# Designing a minibinder for a Hyphomicrobiales DUF2849 domain-containing protein

Target sequence: MSGKRQDLQVVTANRLKDGAVVWLGAGGQWFDNINAAKVFAPEKVAEGLADAADAVSRQEIVGPDAIAVTQAGGEIVPVRLRERIRAQGPSIRPKVGRPITLFEDAA

Starting binder sequence: DDDDEEEIYLEYMIIYLEDKLEVQKKIKKILKKKKKDDDKETIIKIRITNIKIRRIESKRKAVKEARRRNRRRRQ

Here is the predicted structure of the unmutated complex.
């Protein structure tokens, strides 16, 4: 297949009980850390969304969504800024180093 | 510069709080159908989150004003 082959995805939602950001892992379990998430190829993410729909019907989570990620150094990193902030909080720049410069260059 | 980092951090905080607010509103709708007590708690959380957003916007404006003054003094 020609075309794109880079769209790794994870499924995220919020826990109904406390609003916490959660991530779908193996076995249909939900975790508070994105690094525990099951990573899907784009053509497989529908399986994760089905697990999420089941969790919605049981009133365990709200607002499930599949988001694009990359994997770097054993960590799962969302592609979009808003999703990185959801995963790590508003201090996703752990160092002054390069993150601001990278965002400016990405345009 | 430390000023650039503070302004960016405040922008990220707004994005974070606005997402949290949207989630709280979704939860409020669901909990309204289940229990009134849970609905009251979520309403209070929404009010607190809105106050935090207003404070961060004020601080962000103040940081922008200070940066404008500093640029003029360097020139």

All structures and binding effects described here come from computational prediction, and none has been measured.

## Round 1: D2I and D4E

What happens when two aspartates near the binder's N-terminus become isoleucine and glutamate?

The pair is predicted to boost binding, and this design becomes the current lead. Neither position holds a lasting contact with the target, before or after. The new interaction appears farther along the first helix, where binder E22 forms a salt bridge with target R82. That charge pairing may contribute, but the contacts do not show how the substitutions would bring it about, or which of the two matters.

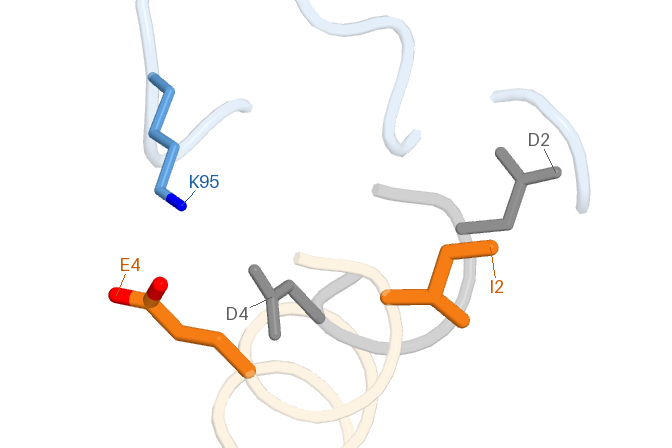
D2I and D4E are shown near target K95, with old side chains in gray, new ones in orange and target residues in blue. These views use one predicted model apiece and draw its polar contacts as dashes; only those that persist from model to model count as bonds in the text.

## Round 2: Y16W

How does tryptophan compare with the tyrosine at binder position 16?

Predicted binding is about the same, so the current lead keeps Y16. Both side chains rest against target I85 and P90, at the end of a helix and in the loop that follows it. These nonpolar residues suit a flat aromatic ring, and the larger indole finds no additional partner.

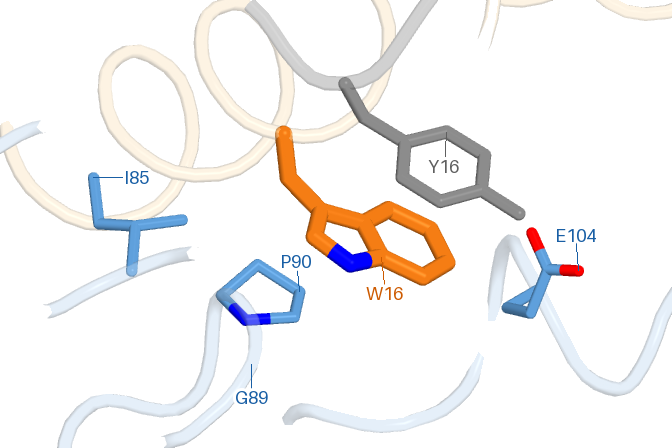
Y16W is shown with target I85, G89, P90 and E104.

## Round 3: Y16F and I27L

What follows from removing the hydroxyl of binder Y16 while changing I27 to its isomer, leucine?

Predicted binding is far weaker, and both substitutions are dropped. F16 keeps target P90 but loses I85, meeting G89 and A107 instead. Binder I27 lies against target L16 and V62, whereas L27 reaches only L16. The binder also changes position, and its E22 loses the salt bridge to target R82. Two conservative changes thus appear to loosen separate hydrophobic patches, though their shares of the loss cannot be separated.

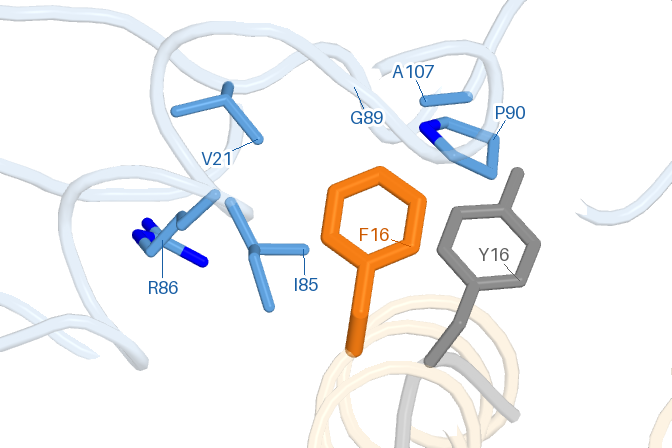
Y16F is shown with target V21, I85, R86, G89, P90 and A107.

## Round 4: I8F

What does an aromatic ring do at binder position 8?

It leaves predicted binding essentially unchanged and is not kept. I8 has no regular partner on the target, and F8 only grazes target I92. One helical turn away, binder Y12 gains contact with target Q88 and G89, including a hydrogen bond to the G89 backbone, but gives up L81 and P90. Binder M13 also loses target P90. The gains and losses seem to cancel.

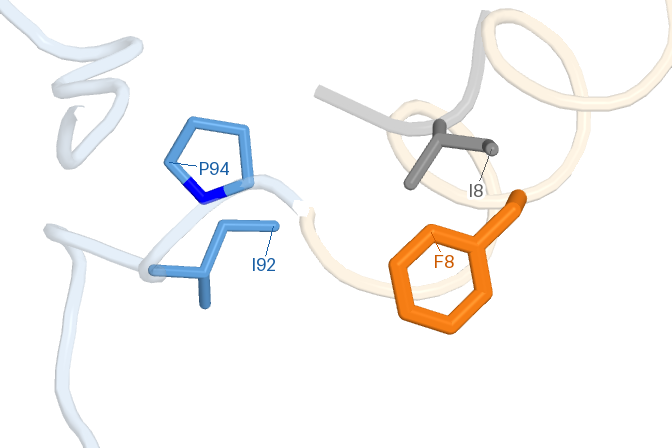
I8F is shown beside target I92 and P94.

## Round 5: E5D

Does it matter if binder E5 is shortened to aspartate?

Predicted binding holds level, and E5 stays. The glutamate makes no persistent contact, while the aspartate just brushes target I100. The substitution preserves the negative charge at a position outside the main interface, which is consistent with the lack of effect.

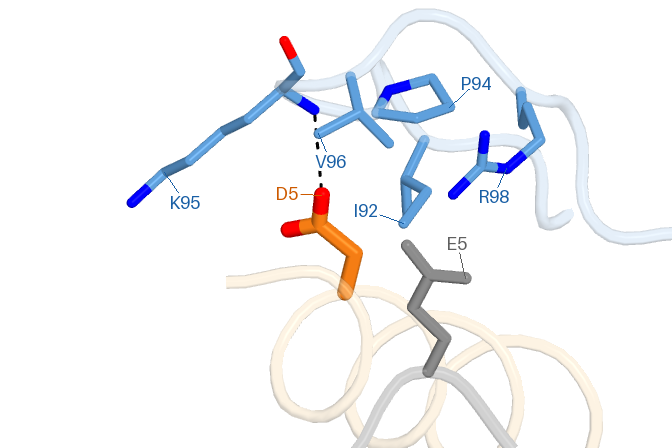
E5D is shown with target I92, P94, K95, V96 and R98.

## Round 6: E4M

What about replacing binder E4, introduced in round 1, with methionine?

The substitution is predicted to make no appreciable difference, so the current lead retains E4. Neither side chain settles against the target. With no surface to cover, methionine's nonpolar chain presumably has little to offer, and the negative charge at this position seems dispensable.

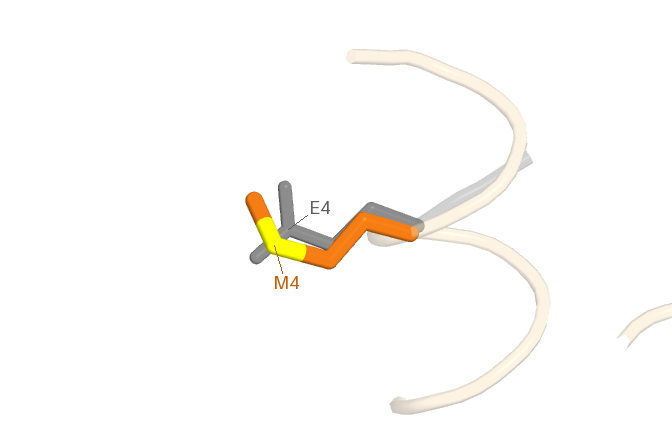
E4M is shown with the old binder overlaid on the new pose and no target residue close enough to be drawn.

## Round 7: K34M

How does the design respond when binder K34, far along the first helix, becomes methionine?

K34M is predicted to boost binding greatly, and it joins D2I and D4E in the current lead. The lysine lies against target Q59, a loop residue, and forms a hydrogen bond with it. Methionine keeps the contact but loses the hydrogen bond, so the contacts alone do not explain the gain.

One possibility is that the lysine's charge is a liability. It sits in a run of binder lysines, and partly shielding a charged group from water can cost more than a hydrogen bond returns. A neutral side chain would avoid that cost.

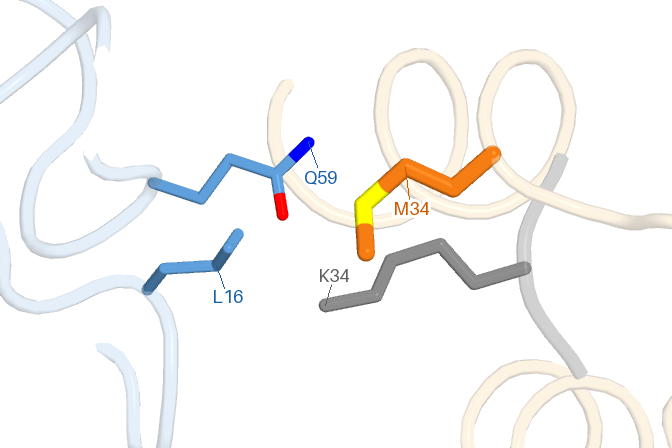
K34M is shown with target L16 and Q59.

## Round 8: Y12L and D19P

What is the effect of leucine in place of binder Y12, together with proline in place of D19?

The pair is predicted to diminish binding sharply and is discarded. Y12 spans target L81, I85, P90 and I92, but the smaller leucine retains only I92. D19 forms salt bridges with target R82 and R86, whereas proline has no stable contact, and the binder moves on the target.

Proline also lacks the backbone NH that a helix uses for hydrogen bonding, so it may distort the binding helix. Lost hydrophobic coverage, lost charge pairing and helix strain are all plausible causes, and this round does not distinguish them.

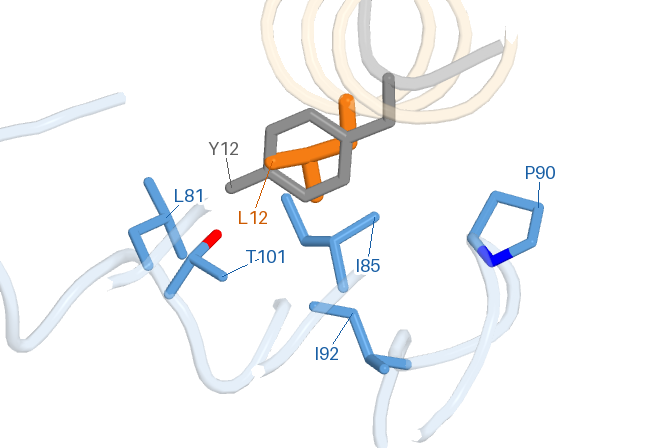
Y12L is shown with target L81, I85, P90, I92 and T101.

## Round 9: D1S

Is anything different with serine as the binder's first residue?

Predicted binding is much as before, and D1 remains. This position lies in a loop at the tip of the chain and does not engage the target in either form. Elsewhere, binder D19 loses its salt bridge to target R82, which suggests that the interface can spare this particular pairing.

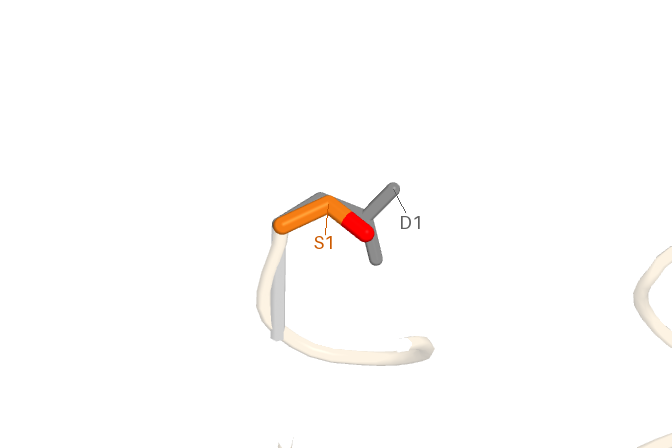
D1S is shown with the old binder overlaid on the new pose and no target residue near enough to appear.

## Round 10: V23A

What comes of trimming binder V23 to alanine?

Predicted binding is weaker, so the valine stays. Both residues touch N14 on a target strand, but with alanine the binder sits differently and its D19 loses the salt bridge to target R82. That bridge also disappears in round 9 without a predicted penalty, so it is unlikely to be the whole explanation. Valine's branched side chain may fill the space beside target N14 in a way that helps seat the helix.

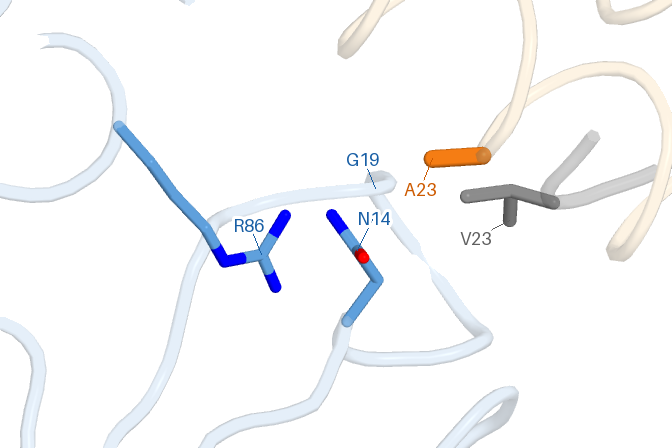
V23A is shown with target N14, G19 and R86.

## Round 11: E5M and Y16W

How does tryptophan at binder position 16 fare when paired with methionine at position 5?

Together they are predicted to diminish binding, and neither is adopted. W16 lies against target I85 and P90 just as tyrosine does, and M5, like E5, stays clear of the target. These contacts offer no explanation. The neutral result for Y16W in round 2 casts some suspicion on the loss of the charge at position 5, but that comparison predates K34M and does not settle the matter.

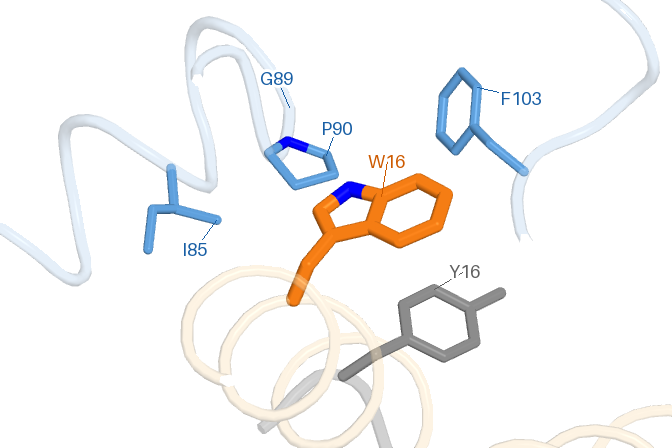
Y16W is shown with target I85, G89, P90 and F103.

## Round 12: Y16W and L31Y

And if Y16W is instead combined with tyrosine at binder position 31?

This combination also gives weaker predicted binding, leaving the current lead unchanged. W16 again keeps target I85 and P90. Binder L31 has no consistent contact, while the longer Y31 reaches target L16, and the binder's placement changes. The ring may crowd a patch already occupied by binder I27, although L31Y is not tested alone. An added contact need not mean a better overall fit.

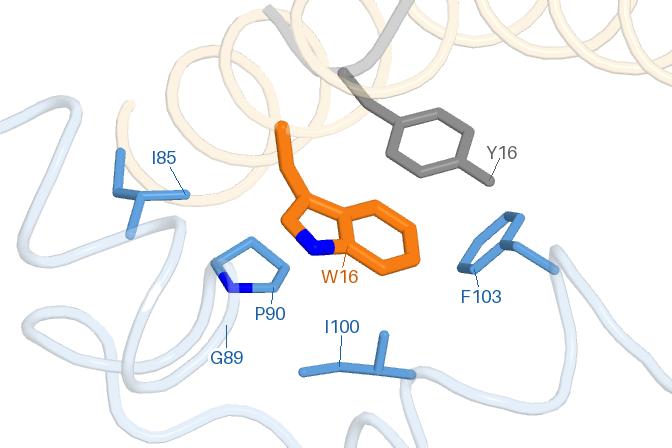
Y16W is shown with target I85, G89, P90, I100 and F103.

## Round 13: Y9I and M13H

What happens when binder Y9 becomes isoleucine and M13, a turn away, becomes histidine?

Predicted binding weakens, and the pair is set aside. Y9 makes only glancing contact with target P90, whereas I9 meets target I100. H13 keeps methionine's contact with target P90 and adds L102. The binder shifts as it takes up these partners near the target's C-terminus. A rigid, polar histidine may suit the proline surface less well than flexible methionine, but either substitution could be responsible.

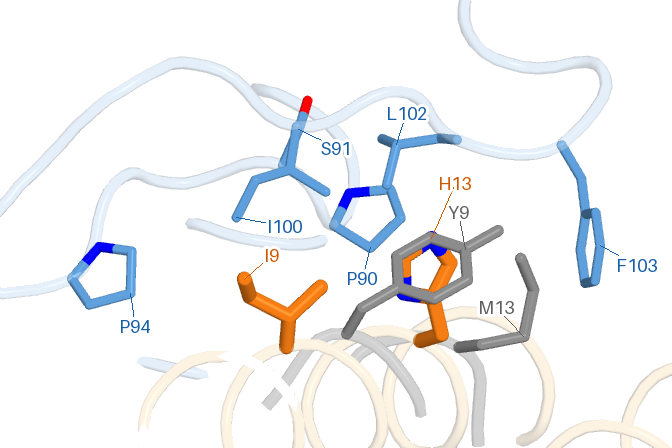
Y9I and M13H are shown with target P90, S91, P94, I100, L102 and F103.

## Round 14: E5Y and V23Q

How do tyrosine at binder position 5 and glutamine at position 23 affect the complex?

They are predicted to diminish binding substantially and are not carried forward. Unlike E5, Y5 lies against target I92, P94 and I100, and binder Y9 picks up target L102. Q23 still touches target N14, but the binder is repositioned.

The longer, polar glutamine may fit poorly where valine sits, which would agree with the sensitivity of this position in round 10. Alternatively, Y5 may draw the helix into a less favorable arrangement. In either case, the extra hydrophobic contacts do not compensate.

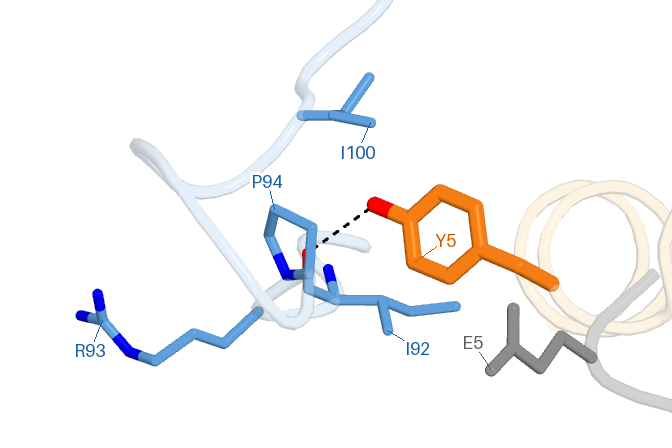
E5Y is shown with target I92, R93, P94 and I100, with the old binder overlaid on the new pose.

## Round 15: M34N

What changes if binder M34 gives way to the shorter, polar asparagine?

Predicted binding stays about level, and the current lead keeps M34. Methionine rests against target Q59, while asparagine scarcely reaches it. Since these two quite different neutral residues perform alike, the gain in round 7 probably owes more to removing lysine than to any special fit of methionine.

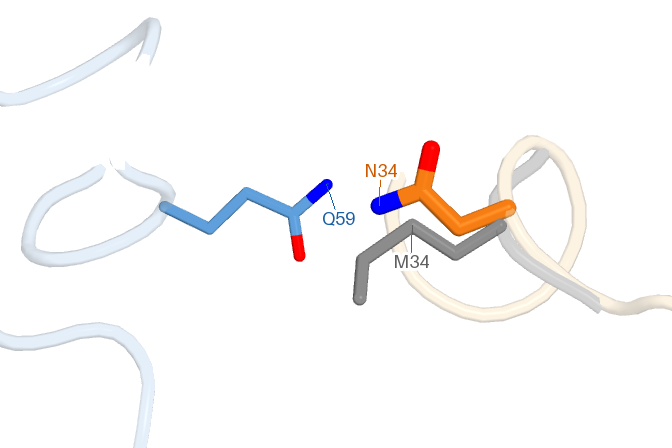
M34N is shown beside target Q59, with the old binder overlaid on the new pose.

## Round 16: M13F and E22I

What results from phenylalanine at binder position 13 together with isoleucine at position 22?

Predicted binding is much weaker, and both substitutions are rejected. F13 touches target P90 as methionine does, but I22 cannot replace the glutamate's salt bridge to target R82 and makes no lasting contact. The binder moves, and its D19 no longer nestles against the side chain of target R86. Losing an acid opposite these arginines is a plausible cause, though the bulkier ring at position 13 may also displace the helix.

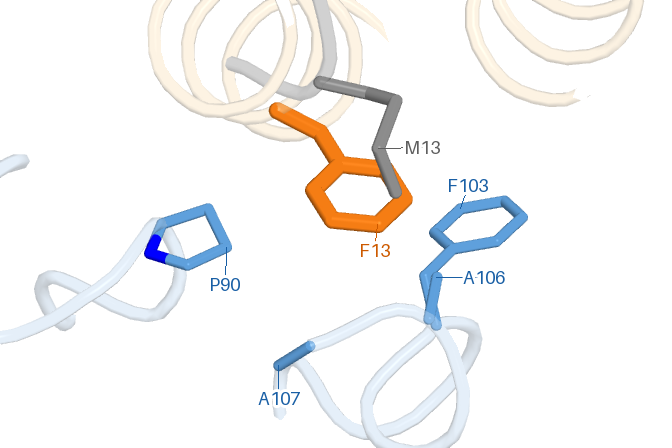
M13F is shown with target P90, F103, A106 and A107.

## What this target wants from a binder

The best design overall is the one from round 7, carrying D2I, D4E and K34M. Its predicted binding is far stronger than that of the starting design, and its interface is modelled with confidence.

Final binder sequence: DIDEEEEIYLEYMIIYLEDKLEVQKKIKKILKKMKKDDDKETIIKIRITNIKIRRIESKRKAVKEARRRNRRRRQ

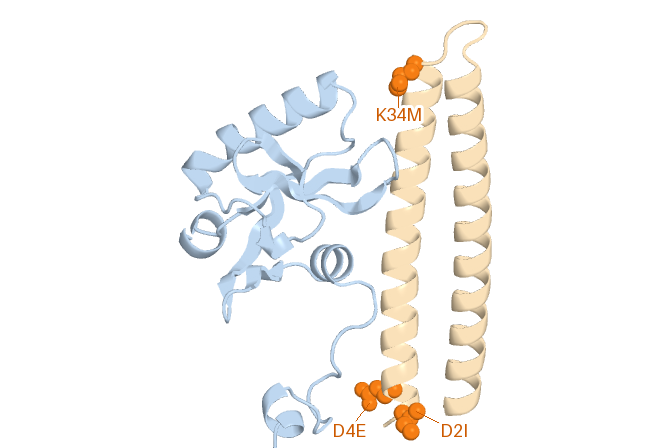
The whole final complex is shown with the target in pale blue, the binder in pale orange and the side chains that differ from the start as orange spheres.

The predictions favor a long helix that covers two hydrophobic patches and places acidic side chains between them. At the first patch, binder Y12 spans target L81, I85, P90 and I92, supported by M13 against target P90 and I15 against target L81, R82 and I85. Binder position 16 covers target I85 and P90 with a large aromatic ring, and tryptophan as a lone substitution matches tyrosine there. In the middle, binder D19 pairs with target R82 and R86, and binder E22 with target R82.

Farther along, the predictions favor valine at binder position 23 beside target N14. Isoleucines cover the second patch, with binder I27 on target L16 and V62 and binder I30 on target V62. Binder position 34, next to target Q59, does better with a neutral residue such as methionine or asparagine than with lysine.

The predictions argue against shrinking binder V23 to alanine. With less certainty, because the evidence comes from paired substitutions, they also discourage removing the acids at binder positions 19 and 22, putting proline in the helix, shrinking Y12, or replacing M13 or I27. Added bulk at the edges, at binder positions 5, 8 and 31, brings no predicted gain in the designs tried, even where it creates new contacts.